Q: How does a nanobody grip a largely helical surface where arginines and aspartates lie side by side? Covering either costs it contact with water, and a charge that suits one repels the other. The target is a DUF3263 domain-containing protein from Nocardioides zeae.

Target sequence: MDDVTVTLTQDEALVVWAALRRWNDSDALDGLLLDGEPTALHRLLGALRDTLAATEGVEPSQVGAARSRLAG

Starting nanobody: QVQLQESGGGLVQAGGSLRLSCAASGSSVSDYIMDWDRQAPGKQRELVATIYRRGKIYYADSVKGRFTISRDNAKNTVYLQMNSLKPEDTAVYYCNAAQFDDSGDASSYWGQGTQVTVSS

Here is the predicted structure of the unmutated complex.
Amino acid sequence: MDDVTVTLTQDEALVVWAALRRWNDSDALDGLLLDGEPTALHRLLGALRDTLAATEGVEPSQVGAARSRLAG
Amino acid sequence: QVQLQESGGGLVQAGGSLRLSCAASGSSVSDYIMDWDRQAPGKQRELVATIYRRGKIYYADSVKGRFTISRDNAKNTVYLQMNSLKPEDTAVYYCNAAQFDDSGDASSYWGQGTQVTVSS
């Protein structure tokens, strides 16, 4: 099986991770996902969380600021 | 603020079972997204299982079918039932409670960890 590597900024990784967590914690995705999509999204969420946890100086509380920088 | 205390770790033979507990105080576990993570010596921390507030559950591929996460709100405790244990499951297991505020900011609280050692 071949792996694919993507590069995200710290802000992008933090915001995507937080969005996936928030969506999974609500009804937002109910009825929207096709076969395989829940598995792929959970694997992405796990990879982002693991990478962010290993990154010095990045904390979950920074999500709001990261989101503002990206919107801006 | 929530405080978390893991317990139930120990030494077990391959093929054996353990149940880890994550007892919470200060807040209800039902208010948080609850995770189990693990970290083996010399490796990065790895997400093992998640139970969301509404009950949706996620497992890492490496443990799916062998581990079960559950939540007992009356005891304010989250469990990880670990069956068919393998030497590669050896790690310190951590419990995490996370939530998002109205602004979308996240907070996260970790326990101190409990050691699981699986011998061949």

A: Every structure and outcome here is computed, and none rests on a binding measurement. Each mutant is made from the running best and compared with it. Numbering is sequential along each chain, not by an antibody scheme.

Q: What does K56R in the binder's CDR2 do?

A: It scores level with the start and is not kept. Lys56 hydrogen-bonds to the backbone of target Asn24, whereas Arg56 rests against that residue, an apparently even trade.

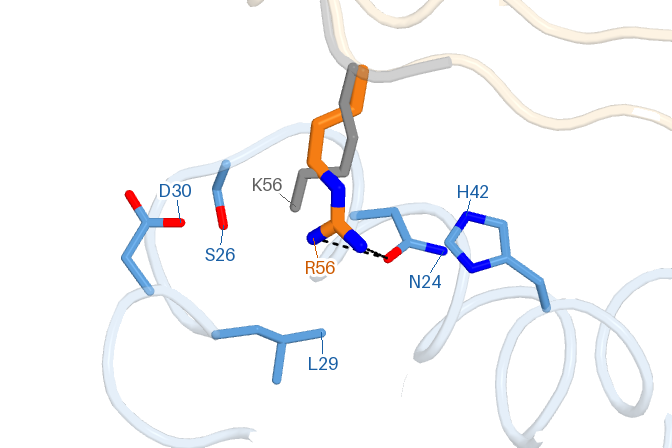
K56R near target Asn24 and Asp30, with the old side chain gray, the new one orange and target residues blue. Throughout, dashed lines are the polar contacts of just the one model drawn; only those that persist from model to model count as bonds in the text.

Q: And Y52A+K56S, both in CDR2?

A: That is a predicted loss. Tyr52 lies against target Asn24 and Asp25, but alanine reaches only Asp25, and Ser56 has no lasting contact. Either shortening could be responsible.

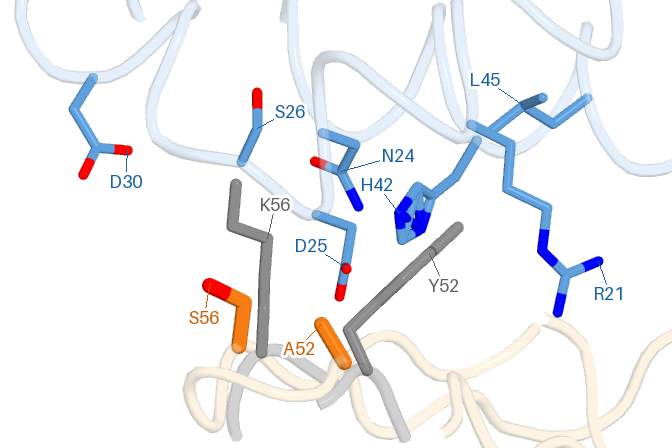
Y52A+K56S near target Asn24 and Asp25.

Q: What about D35Y+G104Q, in CDR1 and CDR3?

A: It scores below the start, with no reliable placement on the target. Asp35 forms salt bridges with target Arg21 and Arg49, while Gly104 only grazes the surface. Removing the acid is the likelier cause, though it is not isolated.

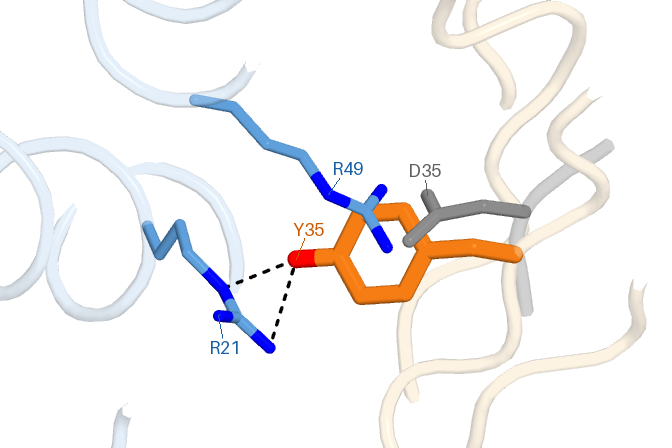
D35Y near target Arg21 and Arg49.

Q: How does S108E in CDR3 fare?

A: Predicted binding is essentially unchanged. The longer glutamate leans on target Pro60, which serine only brushes, but it is not kept.

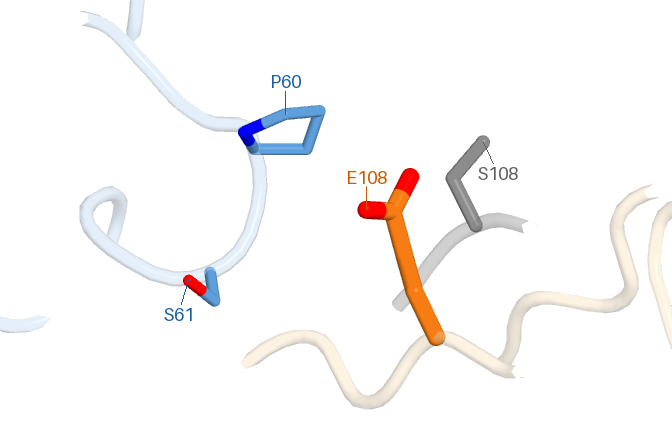
S108E near target Pro60 and Ser61.

Q: And S103N+D105N, in the same loop?

A: It ties with the start, which stays. Position 103 keeps its backbone hydrogen bond to target Arg67. Asn105 adds a bond to that arginine where Asp105 hardly meets the target, without evident benefit.

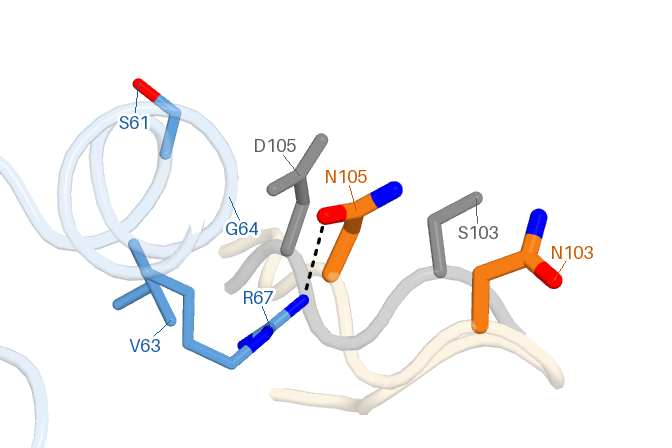
S103N+D105N near target Gly64 and Arg67.

Q: What happens with D35K+R53H, in CDR1 and CDR2?

A: The predicted loss is large, and the binding mode becomes uncertain. Lysine puts positive charge where Asp35 paired with two target arginines, and mostly neutral histidine is unlikely to keep Arg53's salt bridge to target Asp25. Both may contribute.

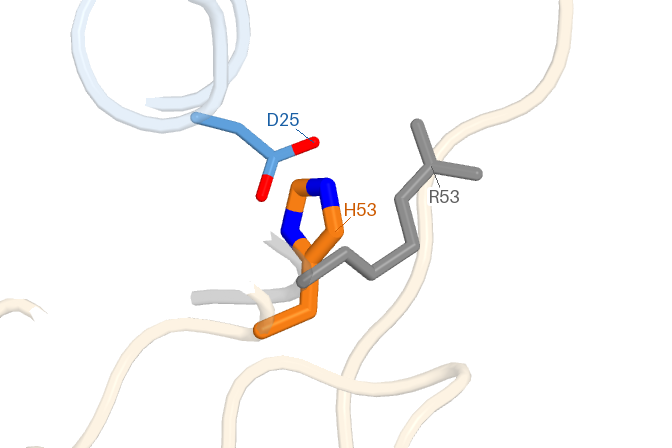
R53H near target Asp25.

Q: What about Y58T+A106N, in CDR2 and CDR3?

A: This predicted gain becomes the running best. The smaller Thr58 still sits against target His42, and the more polar Asn106 against target Pro60. With the same partners as before, the contacts do not explain the gain.

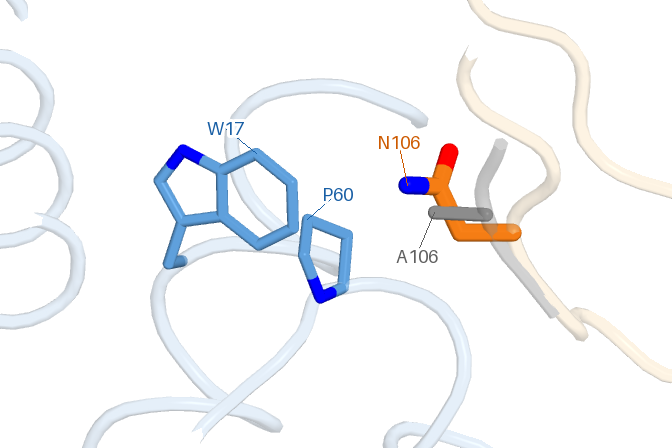
A106N near target Trp17 and Pro60.

Q: From there, what does D102A+S108E in CDR3 do?

A: It is predicted to bind more weakly. Both positions previously lack a stable partner; now the Ala102 backbone bonds to target Arg67, and Glu108 pairs with target Arg49 and touches Pro60. Meanwhile, binder Leu47 changes partners and binder Asp61 loses its salt bridge to target Arg43. Added contacts need not improve the whole interface.

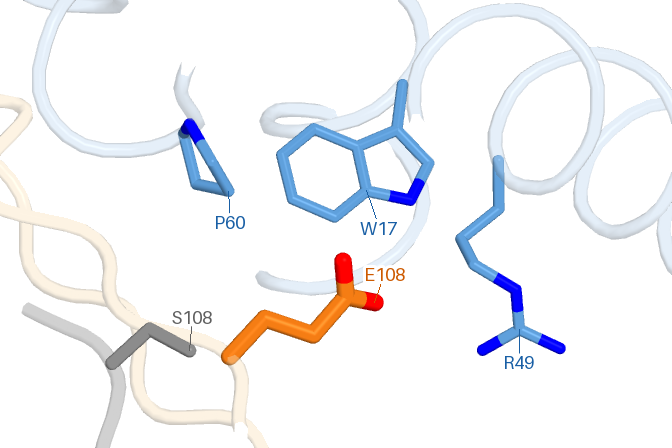
S108E near target Arg49 and Pro60.

Q: And K56R+S108E?

A: It scores above the running best and replaces it. Like lysine, Arg56 bonds to and rests on target Asn24, but it adds a salt bridge to target Asp30. Glu108 only skims target Trp17 and Arg49, and binder Leu47 trades target Arg49 for His42 and Gly46. The bridge plausibly helps, but each substitution alone is neutral in the starting design, so context seems to matter.

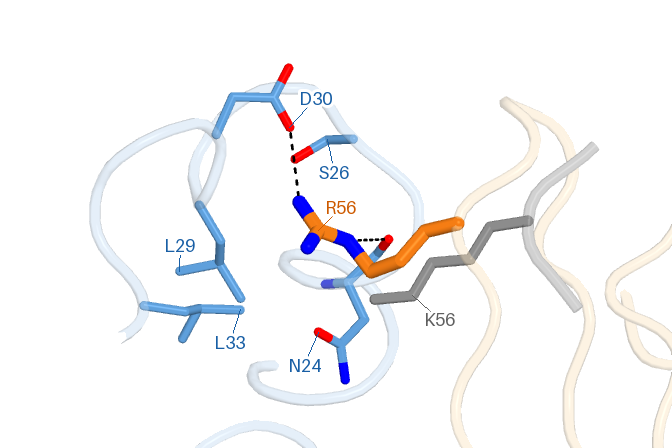
K56R near target Asn24 and Asp30.

Q: What comes of R56K+T58Y?

A: A large predicted loss follows. Lys56 lacks the bridge to target Asp30, and Tyr58 touches target His42 without threonine's hydrogen bond. Binder Leu47 also leaves His42, perhaps because of the bulkier ring, though the two reversions cannot be separated.

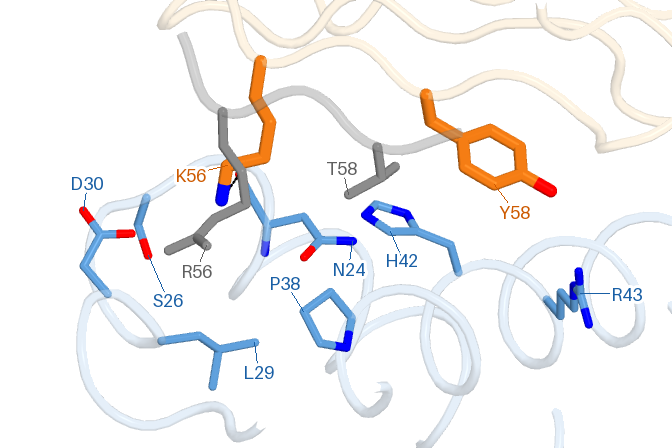
R56K+T58Y near target Asn24, Asp30 and His42.

Q: And R56K+N106V?

A: It scores far below the running best. Position 56 again loses target Asp30, although binder Arg54 picks it up. Val106 still lies on target Trp17, while its backbone hydrogen bond moves from target Pro60 to Ser61. The shared reversion suggests that Arg56 matters here, without proving it.

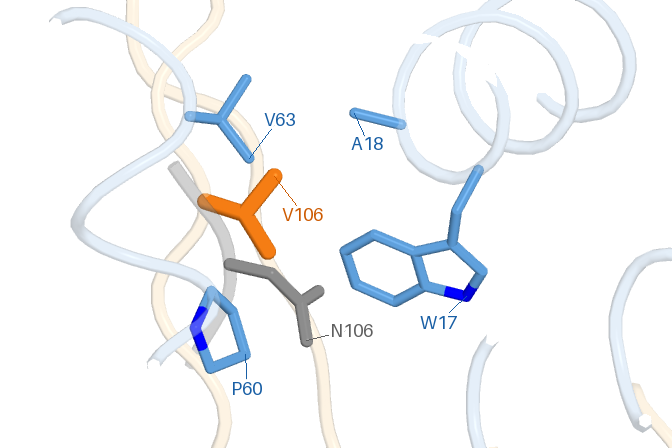
N106V near target Trp17 and Pro60.

Q: How does F100Y in CDR3 fare?

A: It is predicted to bind more weakly. Phe100 nestles against target Ala18 and Arg21. Tyrosine hydrogen-bonds to target Asp25 and the Arg21 backbone but leaves Ala18, and binder Asp105 and Asn106 lose bonds to the target backbone. Accommodating the hydroxyl may pull CDR3 out of place.

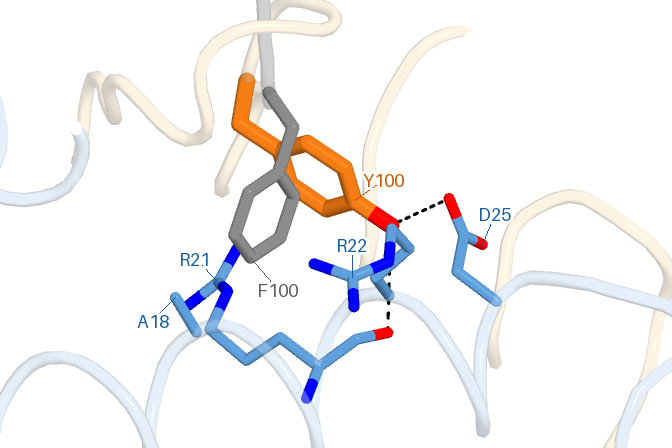
F100Y near target Ala18, Arg21 and Asp25.

Q: What about Y52F?

A: The result is a large predicted loss, with no dependable model of the complex. In the running best, Tyr52 hydrogen-bonds to target Asn24 besides lying against it and Asp25. Only the hydroxyl is removed, so this polar patch seems to favor a ring with a polar tip.

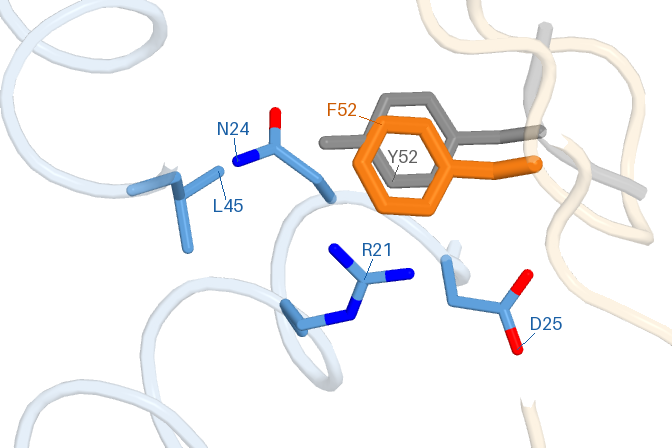
Y52F near target Asn24 and Asp25.

Q: And Y59W in CDR2?

A: It scores about the same and is not kept. Either ring merely brushes target Thr39 and His42, suggesting a peripheral position, though binder Lys64 loses its hydrogen bond to Thr39.

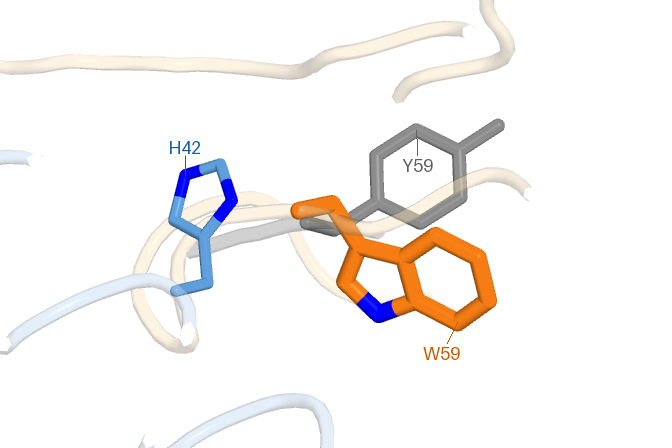
Y59W near target His42.

Q: What does R53H+D105M do?

A: It gives a predicted loss. His53 hydrogen-bonds to target Asp25 but lacks arginine's salt bridge. Nonpolar Met105 gives up aspartate's bonds to the backbone of target Val63 and Gly64, and binder Asn106 loses its bond to target Pro60. Either substitution could account for it.

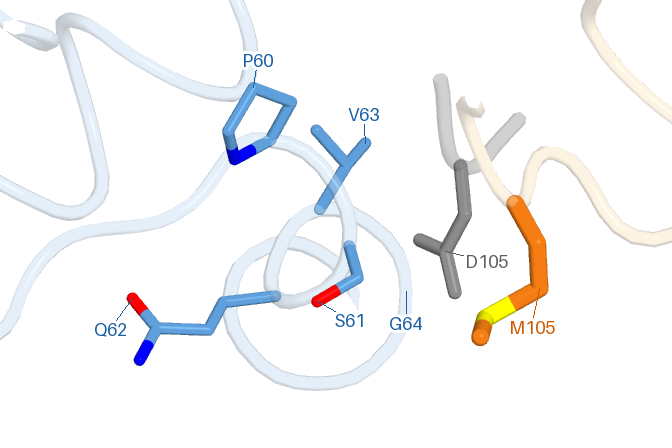
D105M near target Ser61, Val63 and Gly64.

Q: And Y52L+T58S?

A: This mutant is predicted to bind far more weakly and cannot be placed with confidence. Leucine lacks the ring and hydroxyl facing target Asn24, while serine drops a methyl beside target His42. The loss fits the other Tyr52 replacements, but Ser58 may share the blame.

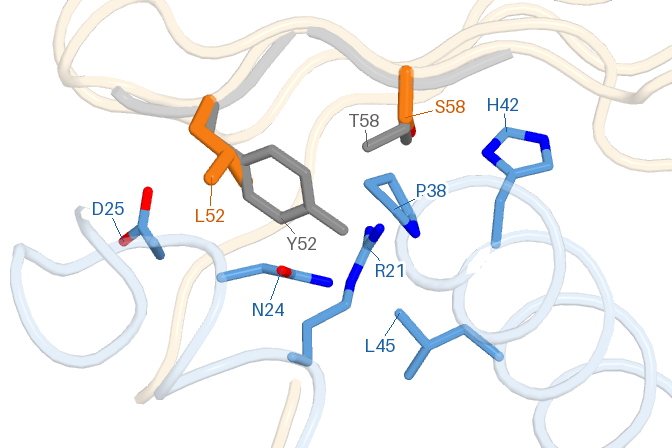
Y52L+T58S laid onto the earlier design's pose, near target Asn24, Asp25 and His42.

Q: What about T50I+S103P, in CDR2 and CDR3?

A: It scores below the running best. Ile50 presses on target His42, which threonine scarcely reaches. Proline, having no amide hydrogen, may be ill suited to position 103, whose backbone bond to target Arg67 disappears. Binder Asp105 also loses its bond to target Val63. Neither substitution is isolated.

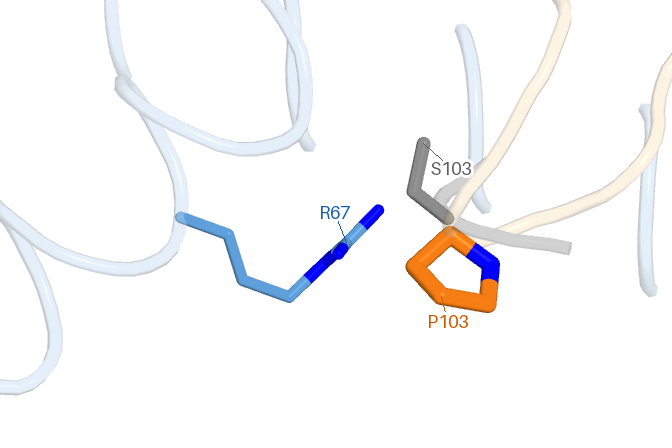
S103P near target Arg67.

Q: And A98D in CDR3?

A: It is predicted to bind more tightly and becomes the running best. Alanine hardly reaches target Arg21, whereas aspartate forms a salt bridge with it, the likely source of the gain. Binder Phe100 also gains target Trp17, and binder Asn106 a backbone bond to target Ser61. Binder Tyr52 loses its hydrogen bond to target Asn24, so that bond alone may not explain the preference for tyrosine.

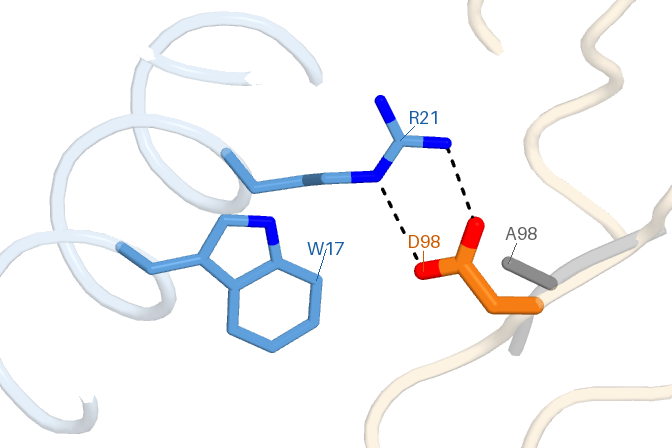
A98D near target Trp17 and Arg21.

Q: Which design is best overall?

A: The one carrying K56R+Y58T+A98D+A106N+S108E, which scores far above the start and has a confidently modelled interface.

Final sequence: QVQLQESGGGLVQAGGSLRLSCAASGSSVSDYIMDWDRQAPGKQRELVATIYRRGRITYADSVKGRFTISRDNAKNTVYLQMNSLKPEDTAVYYCNADQFDDSGDNSEYWGQGTQVTVSS

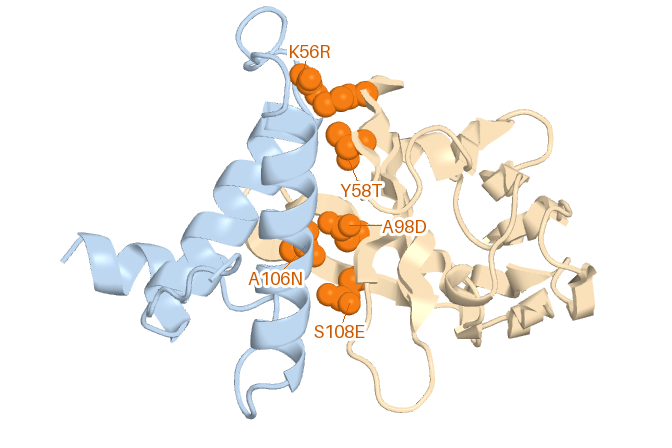
The final complex, with the target pale blue, the binder pale orange and side chains that differ from the start as orange spheres.

Q: What does this target want from a binder?

A: The predictions favor charges matched locally: binder Asp35 and Asp98 at target Arg21, Asp35 and Asp37 at target Arg49, Arg53 at target Asp25, and Arg56 at target Asp30. They favor tyrosine at binder position 52, beside target Asn24, but phenylalanine at 100, against target Trp17 and Ala18. Small polar side chains appear to suit the binder elsewhere, with Thr58 at target His42 and Asp105 and Asn106 along the target stretch from Pro60 to Gly64, though that evidence comes from paired substitutions.

They disfavor replacing Tyr52 or adding a hydroxyl to Phe100. Less certainly, they also disfavor removing the charges at binder positions 35, 53 and 105, returning Arg56 to lysine, or putting proline at 103.